# Mutations in a minibinder modelled against HigA

The target is the bacterial killer suppression protein HigA.

Target sequence: MDVNFKSKKLKKVCESMKELQKNFGRQCARKIARRLEVLVSADNLEHVPHTPPERCHQLTQDKDELFAVDVEKQWRIIFIPDHNPIPRKKDGGIDKEKITSIVITDICEDYHR

Starting binder sequence: MSEEELKRRLRKALRRAARELGVELSDEEYDRYIDAYLEGYPDAAEEDDGDEDQFVLYVVAFKQRIKRARRQ

The predicted pose of the binder on its target:
């Protein structure tokens, strides 16, 4: 998929292994980089694994189009579909097979539900 | 590891990534990507601890650059 970042700061951190390691530690930084490769390599959001280690899932807060992939036990990459309008199925659920572009909004230890 | 071993391993990783995207690059194109990596990480060979994922972030940037170029 096409992968963008919400802020220039987040982009710079994610483009430098030194900055990733500084912010998250060595092991977490390598896992973040592996997750970023999975996201870039996937043709669409449906192809991002729902199984460990990625466990890609939609966050369940009302009116949220937020998705997460796991990095470690407590760390996740948070992203949104970068489409306007966001493709939806007839039942109103997001059509992940049509999501080909995303924006990473945060890499966080605990995402507030 | 030696700088030559680092370049060899990086070239292998970039060729794998290009094959996954269905693109062919010349040896000169690979050399430019390898040289750019070493400019950004001048101590890469000295800092190598045998981690198989040392290039993953550069492979991410490489794949995204190629995919974006093809989208235009």
């Amino acid at each position: 998929m096409d992968v963008n970042f919400k802020s220039k700061k987040l982009k710079k951190v994610c483009e430098s292994m030194k900055e990733l390691q500084k912010n998250f530690g060595r092991q977490c930084a390598r896992k973040i980089a592996r997750r970023l490769e999975v996201l870039v390599s996937a043709d669409n959001l449906e192809h991002v694994p729902h199984t460990p280690p990625e466990r890609c899932h939609q966050l369940t807060q009302d009116k949220d189009e937020l998705f997460a992939v796991d990095v470690e036990k407590q760390w996740r990459i948070i992203f949104i579909p970068d489409h306007n309008p966001i493709p939806r199925k007839k039942d109103g659920g997001i059509d992940k097979e049509k999501i080909t572009s995303i924006v990473i909004t945060d890499i966080c230890e605990d995402y507030h539900r | 590891m030696s700088e030559e071993e680092l370049k060899r391993r990086l070239r292998k990783a970039l060729r794998r990534a290009a094959r996954e995207l269905g693109v062919e690059l010349s040896d000169e194109e690979y050399d430019r990507y390898i040289d750019a990596y070493l400019e950004g990480y001048p101590d890469a060979a000295e800092e190598d601890d045998g981690d198989e994922d040392q290039f993953v972030l550069y492979v991410v940037a490489f794949k995204q650059r190629i995919k974006r170029a093809r989208r235009q």

All structures here are computed, and every statement about binding rests on a prediction rather than a measurement.

## Trial 1: Asp53Asn and Leu57Ala

Both mutations fall in the binder's third helix, where Asp53 forms a salt bridge with target Arg34 and Leu57 rests against target Cys14, Glu15, Ser16, Met17, Leu20 and Ala33. The predicted effect is strongly negative, and the starting sequence remains the working design. The variant cannot be placed reliably on the target. Losing either the charge or the hydrophobic bulk could be responsible.

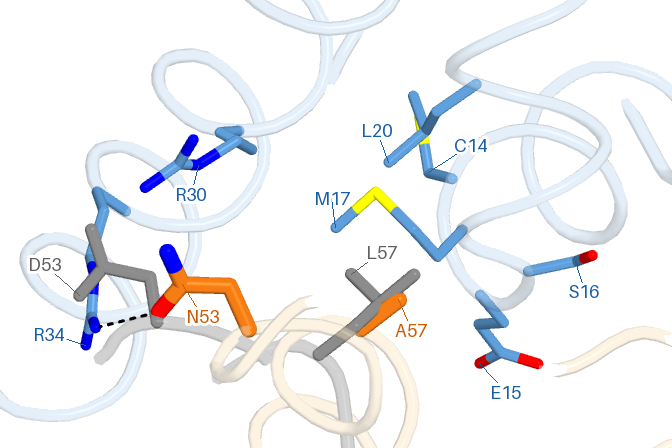
Leu57Ala and Asp53Asn near target Met17, Leu20, Arg30 and Arg34, with old side chains gray, new ones orange and target residues blue. These views use one predicted model apiece and draw its polar contacts as dashes; only those that persist from model to model count as bonds in the text.

## Trial 2: Val56Ile

Binder Val56, also in the third helix, lies against target Ala33 and Arg34. The mutation is expected to help and enters the working design. Isoleucine keeps the same partners, while binder Asp53 gives up its packing against Arg34 and adds a salt bridge to target Arg30. The extra methylene probably fills the space better while preserving valine's branched, nonpolar character.

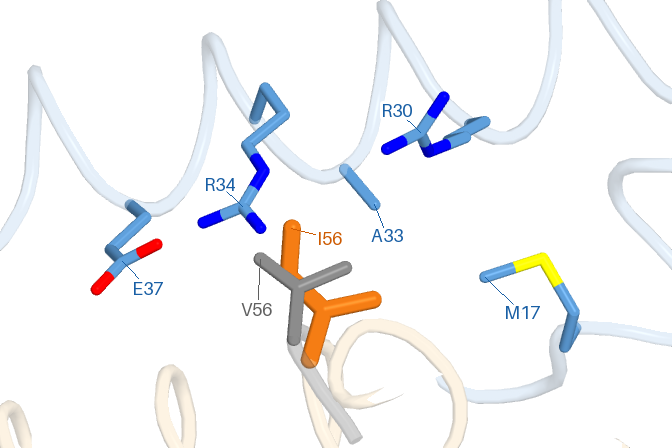
Val56Ile with target Arg30, Ala33 and Arg34.

## Trial 3: Lys67Arg

Late in the third helix, binder Lys67 hydrogen bonds to the backbone of target Val40, Ser41 and Ala42 and pairs with target Asp43. Predicted binding is essentially unchanged, so lysine stays. Arginine retains these interactions except the bond to Ala42, suggesting that either positively charged donor suits the end of this target helix.

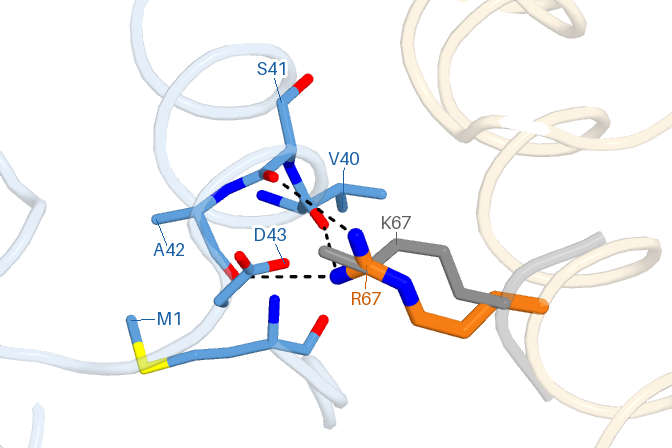
Lys67Arg with target Val40, Ser41, Ala42 and Asp43.

## Trial 4: Glu20Asp

Glu20, in the binder's first helix, sits close to another negative charge, target Glu37. The predicted effect is neutral, and the mutation is not kept. Aspartate is shorter but still lies near Glu37, so any repulsion presumably persists.

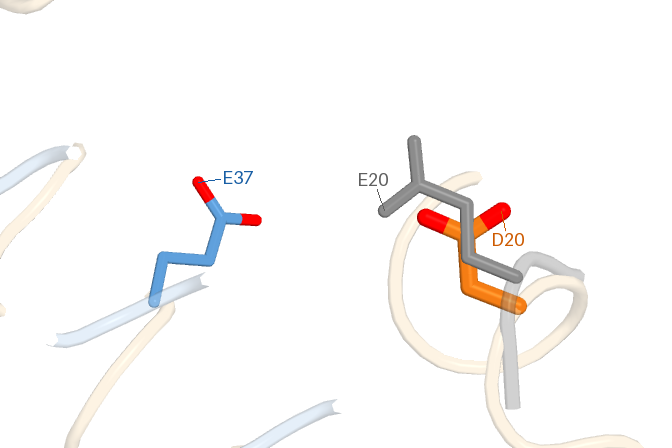
Glu20Asp beside target Glu37.

## Trial 5: Leu21Phe and Asp53Gln

Binder Leu21, in the first helix, has no lasting target contact, whereas Asp53 forms salt bridges with target Arg30 and Arg34. By the model, the variant is much less likely to bind, and it is discarded. Phe21 only grazes target Val40 and Ser41, and Gln53 only brushes target Met17 and Arg34. A neutral amide cannot replace the salt bridges, although the bulkier residue at 21 may share the blame.

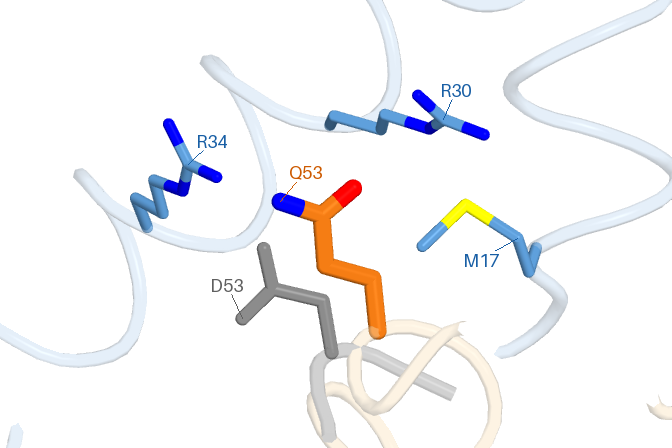
Asp53Gln with target Met17, Arg30 and Arg34.

## Trial 6: Leu21Met and Lys63Ala

Alongside the change at Leu21, this trial truncates binder Lys63, a third-helix residue that pairs with target Glu37 and hydrogen bonds to target Ser41. The mutations are expected to hurt badly and are dropped. No dependable binding pose emerges. Alanine can supply neither polar interaction, which is a plausible cause, but its effect cannot be separated from that of Met21.

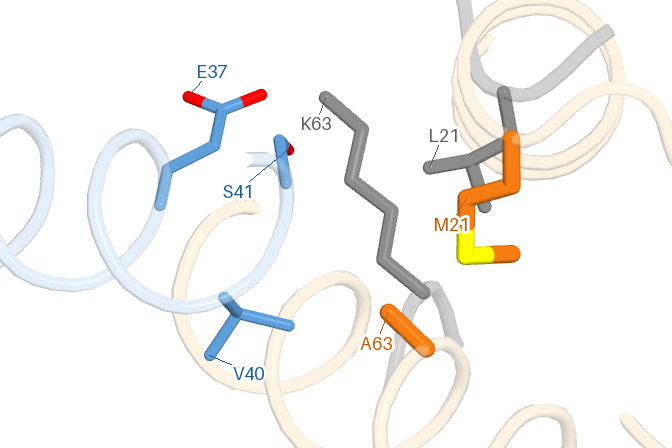
Lys63Ala and Leu21Met with target Glu37, Val40 and Ser41.

## Trial 7: Leu21Gln

Here binder Leu21, which makes no consistent contact with the target, is changed alone. The predicted effect is negative, and leucine is retained. Glutamine also stays clear of the target, yet binder Lys63 loses its packing on target Glu37 and Lys67 its bond to the backbone of target Ser41. Leucine may support the binder's own fold and so position these lysines indirectly.

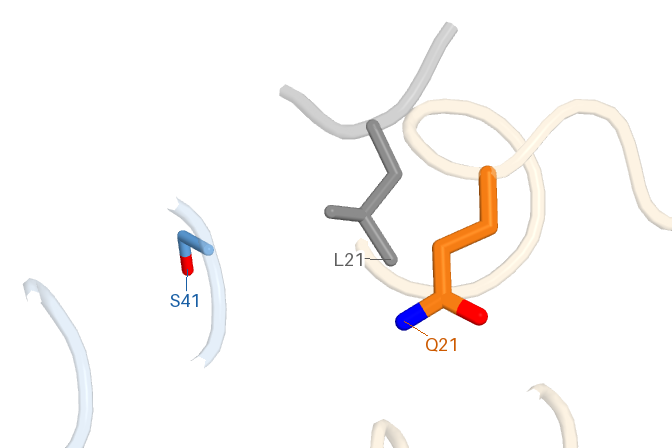
Leu21Gln near target Ser41.

## Trial 8: Leu21Met and Asp53Glu

Binder Leu21 lies off the interface, while Asp53 rests on target Arg30 and pairs with both it and Arg34. The model rates the variant less likely to bind, leaving the working design as it is. Met21 finds no steady partner, and Glu53 keeps only the salt bridge to Arg30. The longer acid may fit less well, though methionine could also contribute.

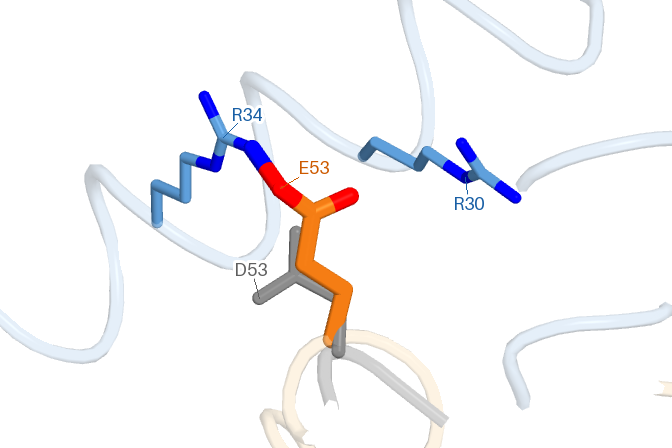
Asp53Glu with target Arg30 and Arg34.

## Trial 9: Gly40Glu and Tyr41Asn

Binder Gly40 ends the second helix and Tyr41 begins the following loop, and neither touches the target consistently in the working design. The predicted effect is positive, and both mutations are carried forward. Glu40 has no steady partner, and Asn41 just reaches target Glu15.

The larger changes occur elsewhere. Binder Asp51 gains a hydrogen bond to target Gln21, Gln54 bonds to the backbone of target Met17, and Asp53 settles against Met17 while releasing target Arg34. The benefit may come from reseating the loop and the start of the third helix, but it cannot be assigned to either mutation alone.

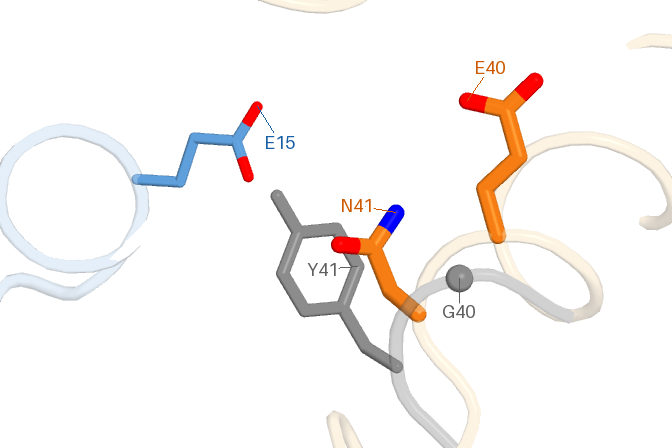
Tyr41Asn and Gly40Glu near target Glu15, with the old binder laid onto the new pose.

## Trial 10: Asp53Leu and Arg68Gln

Binder Asp53 now lies against target Met17 and pairs with Arg30. Arg68, near the end of the third helix, forms a salt bridge with target Asp2 and hydrogen bonds to Asn4 and the Val3 backbone. Together the mutations are expected to hurt greatly, and neither is kept. Leu53 packs against target Met17, Gln21, Ala29 and Arg30, but Gln68 loses hold of the target, and the hydrogen bonds from binder Asp51 and Gln54 disappear. Added nonpolar contact apparently cannot offset these polar losses.

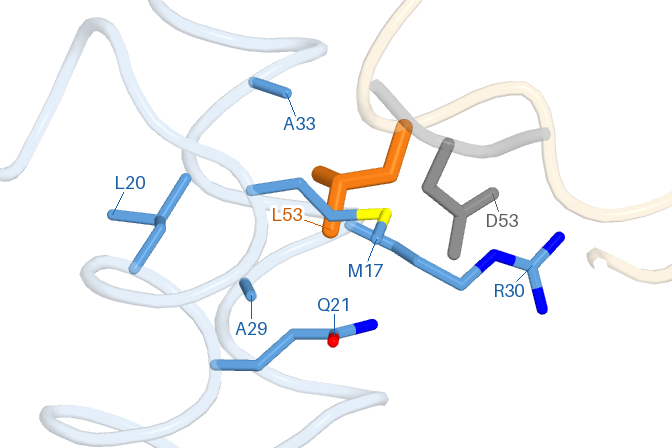
Asp53Leu with target Met17, Gln21, Ala29 and Arg30.

## Trial 11: Gln64Arg

Binder Gln64, in the third helix, hydrogen bonds to the backbone of target Val3 and lies against Val3 and Val40. The model sees little difference in binding, so glutamine remains. Arginine preserves the backbone bond, packs against target Phe5 and pairs with target Glu15, but it also approaches the positive charge of target Lys11. These gains and costs may roughly cancel.

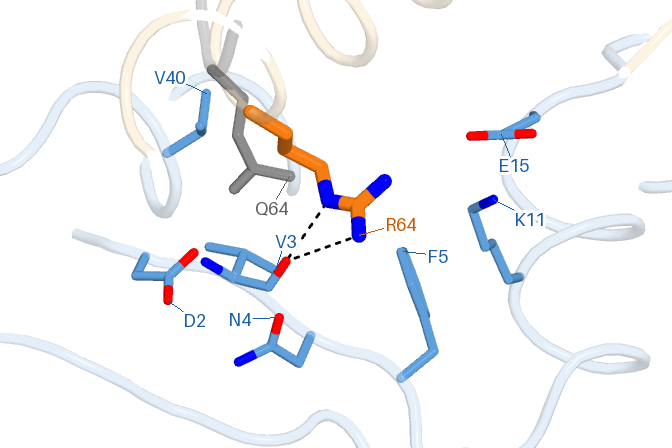
Gln64Arg with target Val3, Phe5, Lys11, Glu15 and Val40.

## Trial 12: Asp51His and Leu57Phe

Asp51, in the binder's loop, hydrogen bonds to target Gln21, while Leu57 nestles among target Glu15, Ser16, Met17, Leu20 and Ala33. The variant is far less likely to bind, by the model, and is set aside. Its position on the target is too uncertain to interpret. Phenylalanine may crowd the leucine site, and histidine removes a negative charge near the target's arginines, but neither explanation is tested separately.

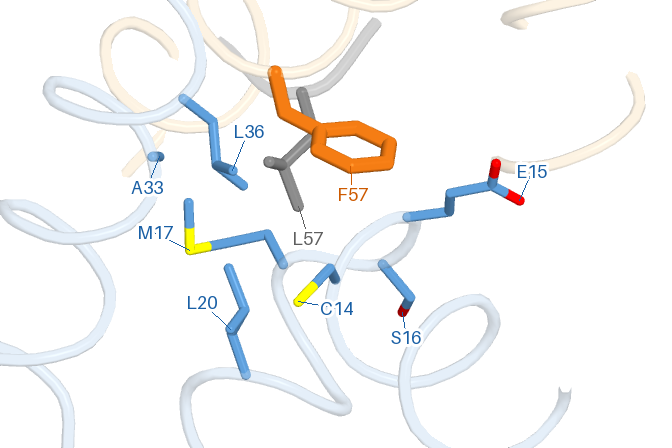
Leu57Phe with target Glu15, Met17, Leu20 and Ala33.

## Trial 13: Glu20Ile

This mutation removes the charge of binder Glu20, which neighbours target Glu37. Its predicted effect is sharply negative, and it is rejected. Isoleucine makes no steady target contact and the binder shifts, with Ile56 leaving target Ala33, Val60 leaving target Leu36 and Asp51 losing target Gln21. The contacts do not explain the shift, but they show that removing an apparent repulsion can unsettle a modelled interface.

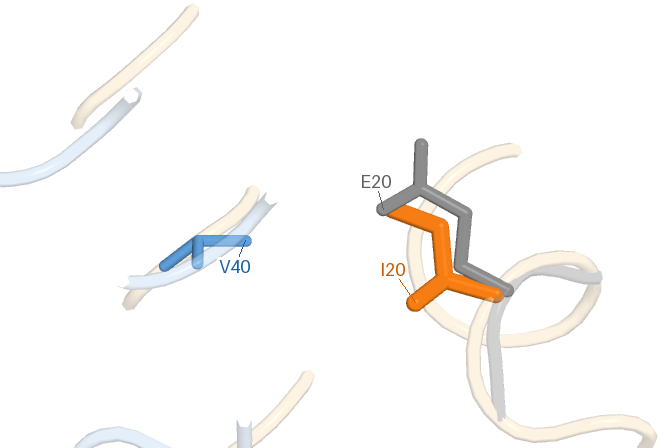
Glu20Ile near target Val40, with the old binder laid onto the new pose.

## Trial 14: Gln54Tyr

Early in the third helix, binder Gln54 lies against target Met17 and hydrogen bonds to its backbone. The mutation is expected to hurt, so glutamine is kept. Tyrosine merely skims target Arg30. Binder Asp51 and Asp53 gain salt bridges to the target's arginines but lose their contacts with target Gln21 and Met17, respectively. The ring probably cannot reproduce the amide's backbone bond.

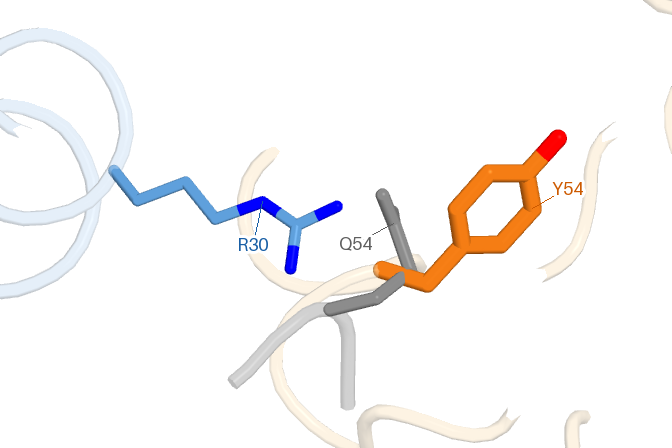
Gln54Tyr near target Arg30, with the old binder laid onto the new pose.

## Trial 15: Glu20Asp and Asn41His

Binder Glu20 lies near target Glu37, and Asn41 makes only glancing contact with target Glu15. By the model, this variant is more likely to bind, and it becomes the working design. Asp20 remains near Glu37, while His41 packs against Glu15 and hydrogen bonds to it. Binder Glu40 gains a salt bridge to target Lys11, though it also nears Glu15. Histidine is the likelier source of the gain, since Glu20Asp alone was neutral, but that comparison used an earlier design.

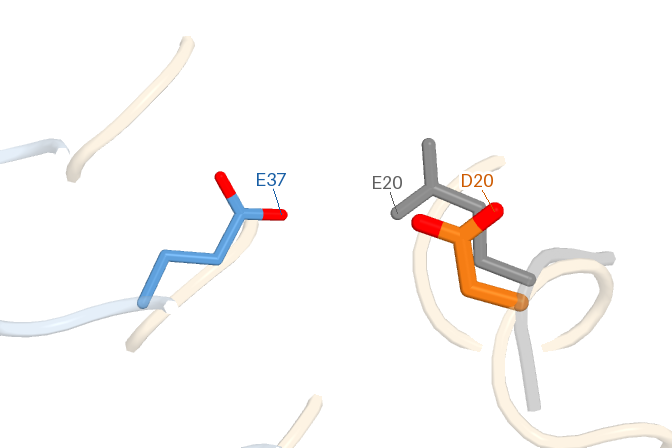
Glu20Asp beside target Glu37.

## Trial 16: Asp20Tyr and Asp53Glu

Binder Asp20 neighbours target Glu37, and Asp53 lies against target Met17 and pairs with Arg30. The predicted effect is large and negative, so both aspartates stay. Tyr20 reaches target Val40 and Ser41, and Glu53 adds contact with target Ala33 and a salt bridge to Arg34. However, the pose moves, and binder Val60 loses target Leu36 and Glu37. The new contacts may come at the expense of the third helix's fit.

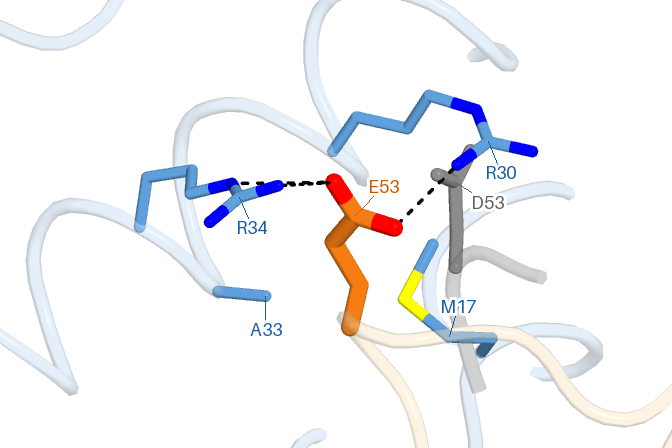
Asp53Glu with target Met17, Arg30, Ala33 and Arg34.

## Trial 17: Gln54Ala

Binder Gln54 now hydrogen bonds to the backbone of both target Glu15 and Met17, and rests against Met17. Truncating it is expected to hurt severely, and the working design is unchanged. Alanine has no lasting target contact, and binder Glu40 and His41 lose their bonds to target Lys11 and Glu15. Together with the tyrosine result, this suggests that the glutamine amide anchors this side of the interface.

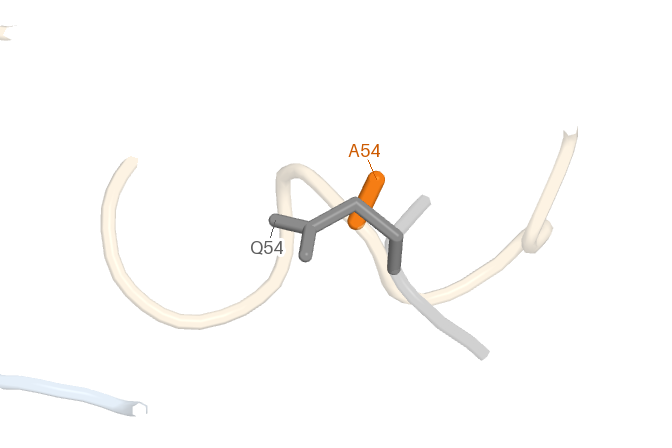
Gln54Ala, with the old binder laid onto the new pose and no target residue close enough to be drawn.

## Trial 18: Asp53Glu

Binder Asp53, with its packing against target Met17 and salt bridge to Arg30, is here lengthened on its own. The model finds the variant much less likely to bind, and aspartate is retained. Glutamate keeps those partners and adds target Ala33 and Arg34, but binder Leu57 loses target Leu20, Asp51 loses target Gln21, and His41 no longer packs against target Glu15. Charge alone is therefore insufficient, and the longer side chain probably disturbs the fit of other residues.

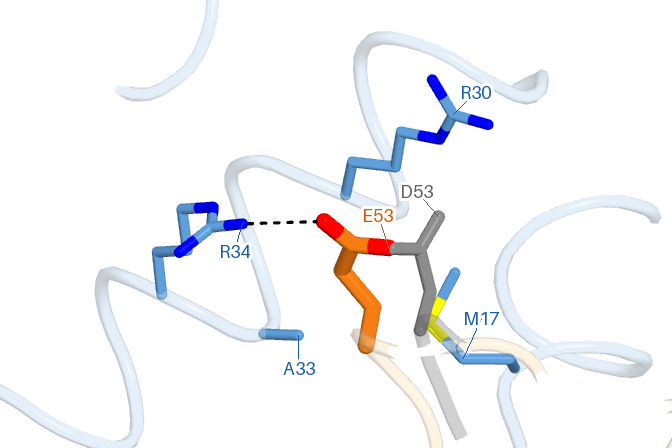
Asp53Glu with target Met17, Arg30, Ala33 and Arg34.

## Trial 19: Glu46Gln and Val60Met

Glu46, in the binder's loop, lightly touches target Lys18, and Val60, midway along the third helix, sits against target Leu36 and Glu37. The predicted effect is negative, and neither mutation is adopted. Gln46 has no steady contact, while Met60 keeps valine's partners and adds target Val40. Either the lost charge near Lys18 or a poorer fit of the flexible methionine could account for the decline.

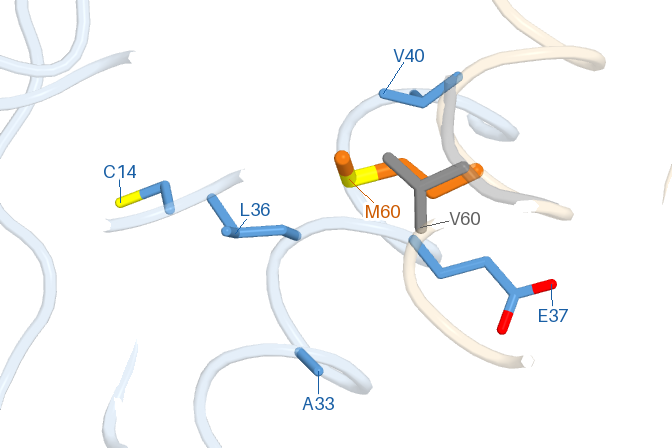
Val60Met with target Leu36, Glu37 and Val40.

## What the target asks of a binder

The best design overall comes from trial 15 and differs from the start by Glu20Asp, Gly40Glu, Tyr41His and Val56Ile. It is predicted to be much more likely to bind than the starting design, and its interface is modelled with confidence.

Final binder sequence: MSEEELKRRLRKALRRAARDLGVELSDEEYDRYIDAYLEEHPDAAEEDDGDEDQFILYVVAFKQRIKRARRQ

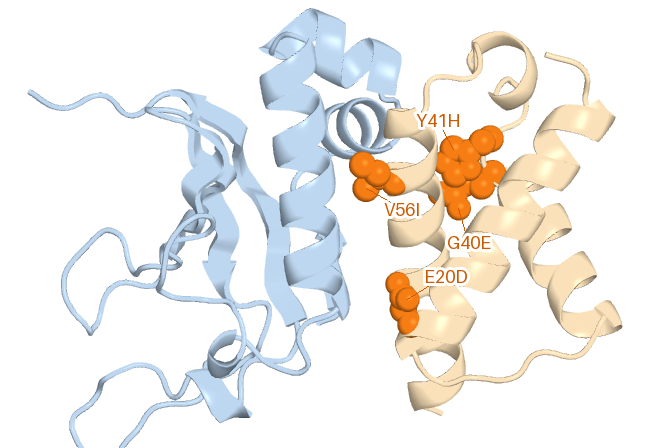
The final complex, with the target pale blue, the binder pale orange and side chains that differ from the start shown as orange spheres.

The predictions favor an interface carried by the binder's third helix, with medium-sized aliphatic residues at its centre. Ile56 covers target Ala33 and Arg34, Leu57 sits by Met17 and Leu20, and Val60 meets Leu36 and Glu37. On one side, they favor a short acid at binder position 53 for target Arg30 and glutamine at 54 for the backbone of Glu15 and Met17. On the other, they favor positive charges at binder positions 63, 67 and 68, facing target Glu37, the Val40 to Ala42 backbone and Asp2, respectively. Position 67 tolerates lysine or arginine, and position 64 glutamine or arginine, either of which bonds to the target's Val3 backbone.

Outside this helix, the favored binder has His41 against target Glu15, Glu40 near Lys11, and Asp51 near Gln21 and Arg26. It also keeps an acid at 20 and leucine at 21, although neither makes an obviously helpful target contact.

The clearest changes to avoid, each predicted to hurt on its own, are glutamate at 53, alanine or tyrosine at 54, isoleucine at 20 and glutamine at 21. Resizing Leu57 or Val60, or neutralizing Asp51, Asp53, Lys63 or Arg68, is also disfavored, though the evidence comes only from paired mutations. Extra contacts at one position often fail to help when the rest of the modelled interface has to adjust around them.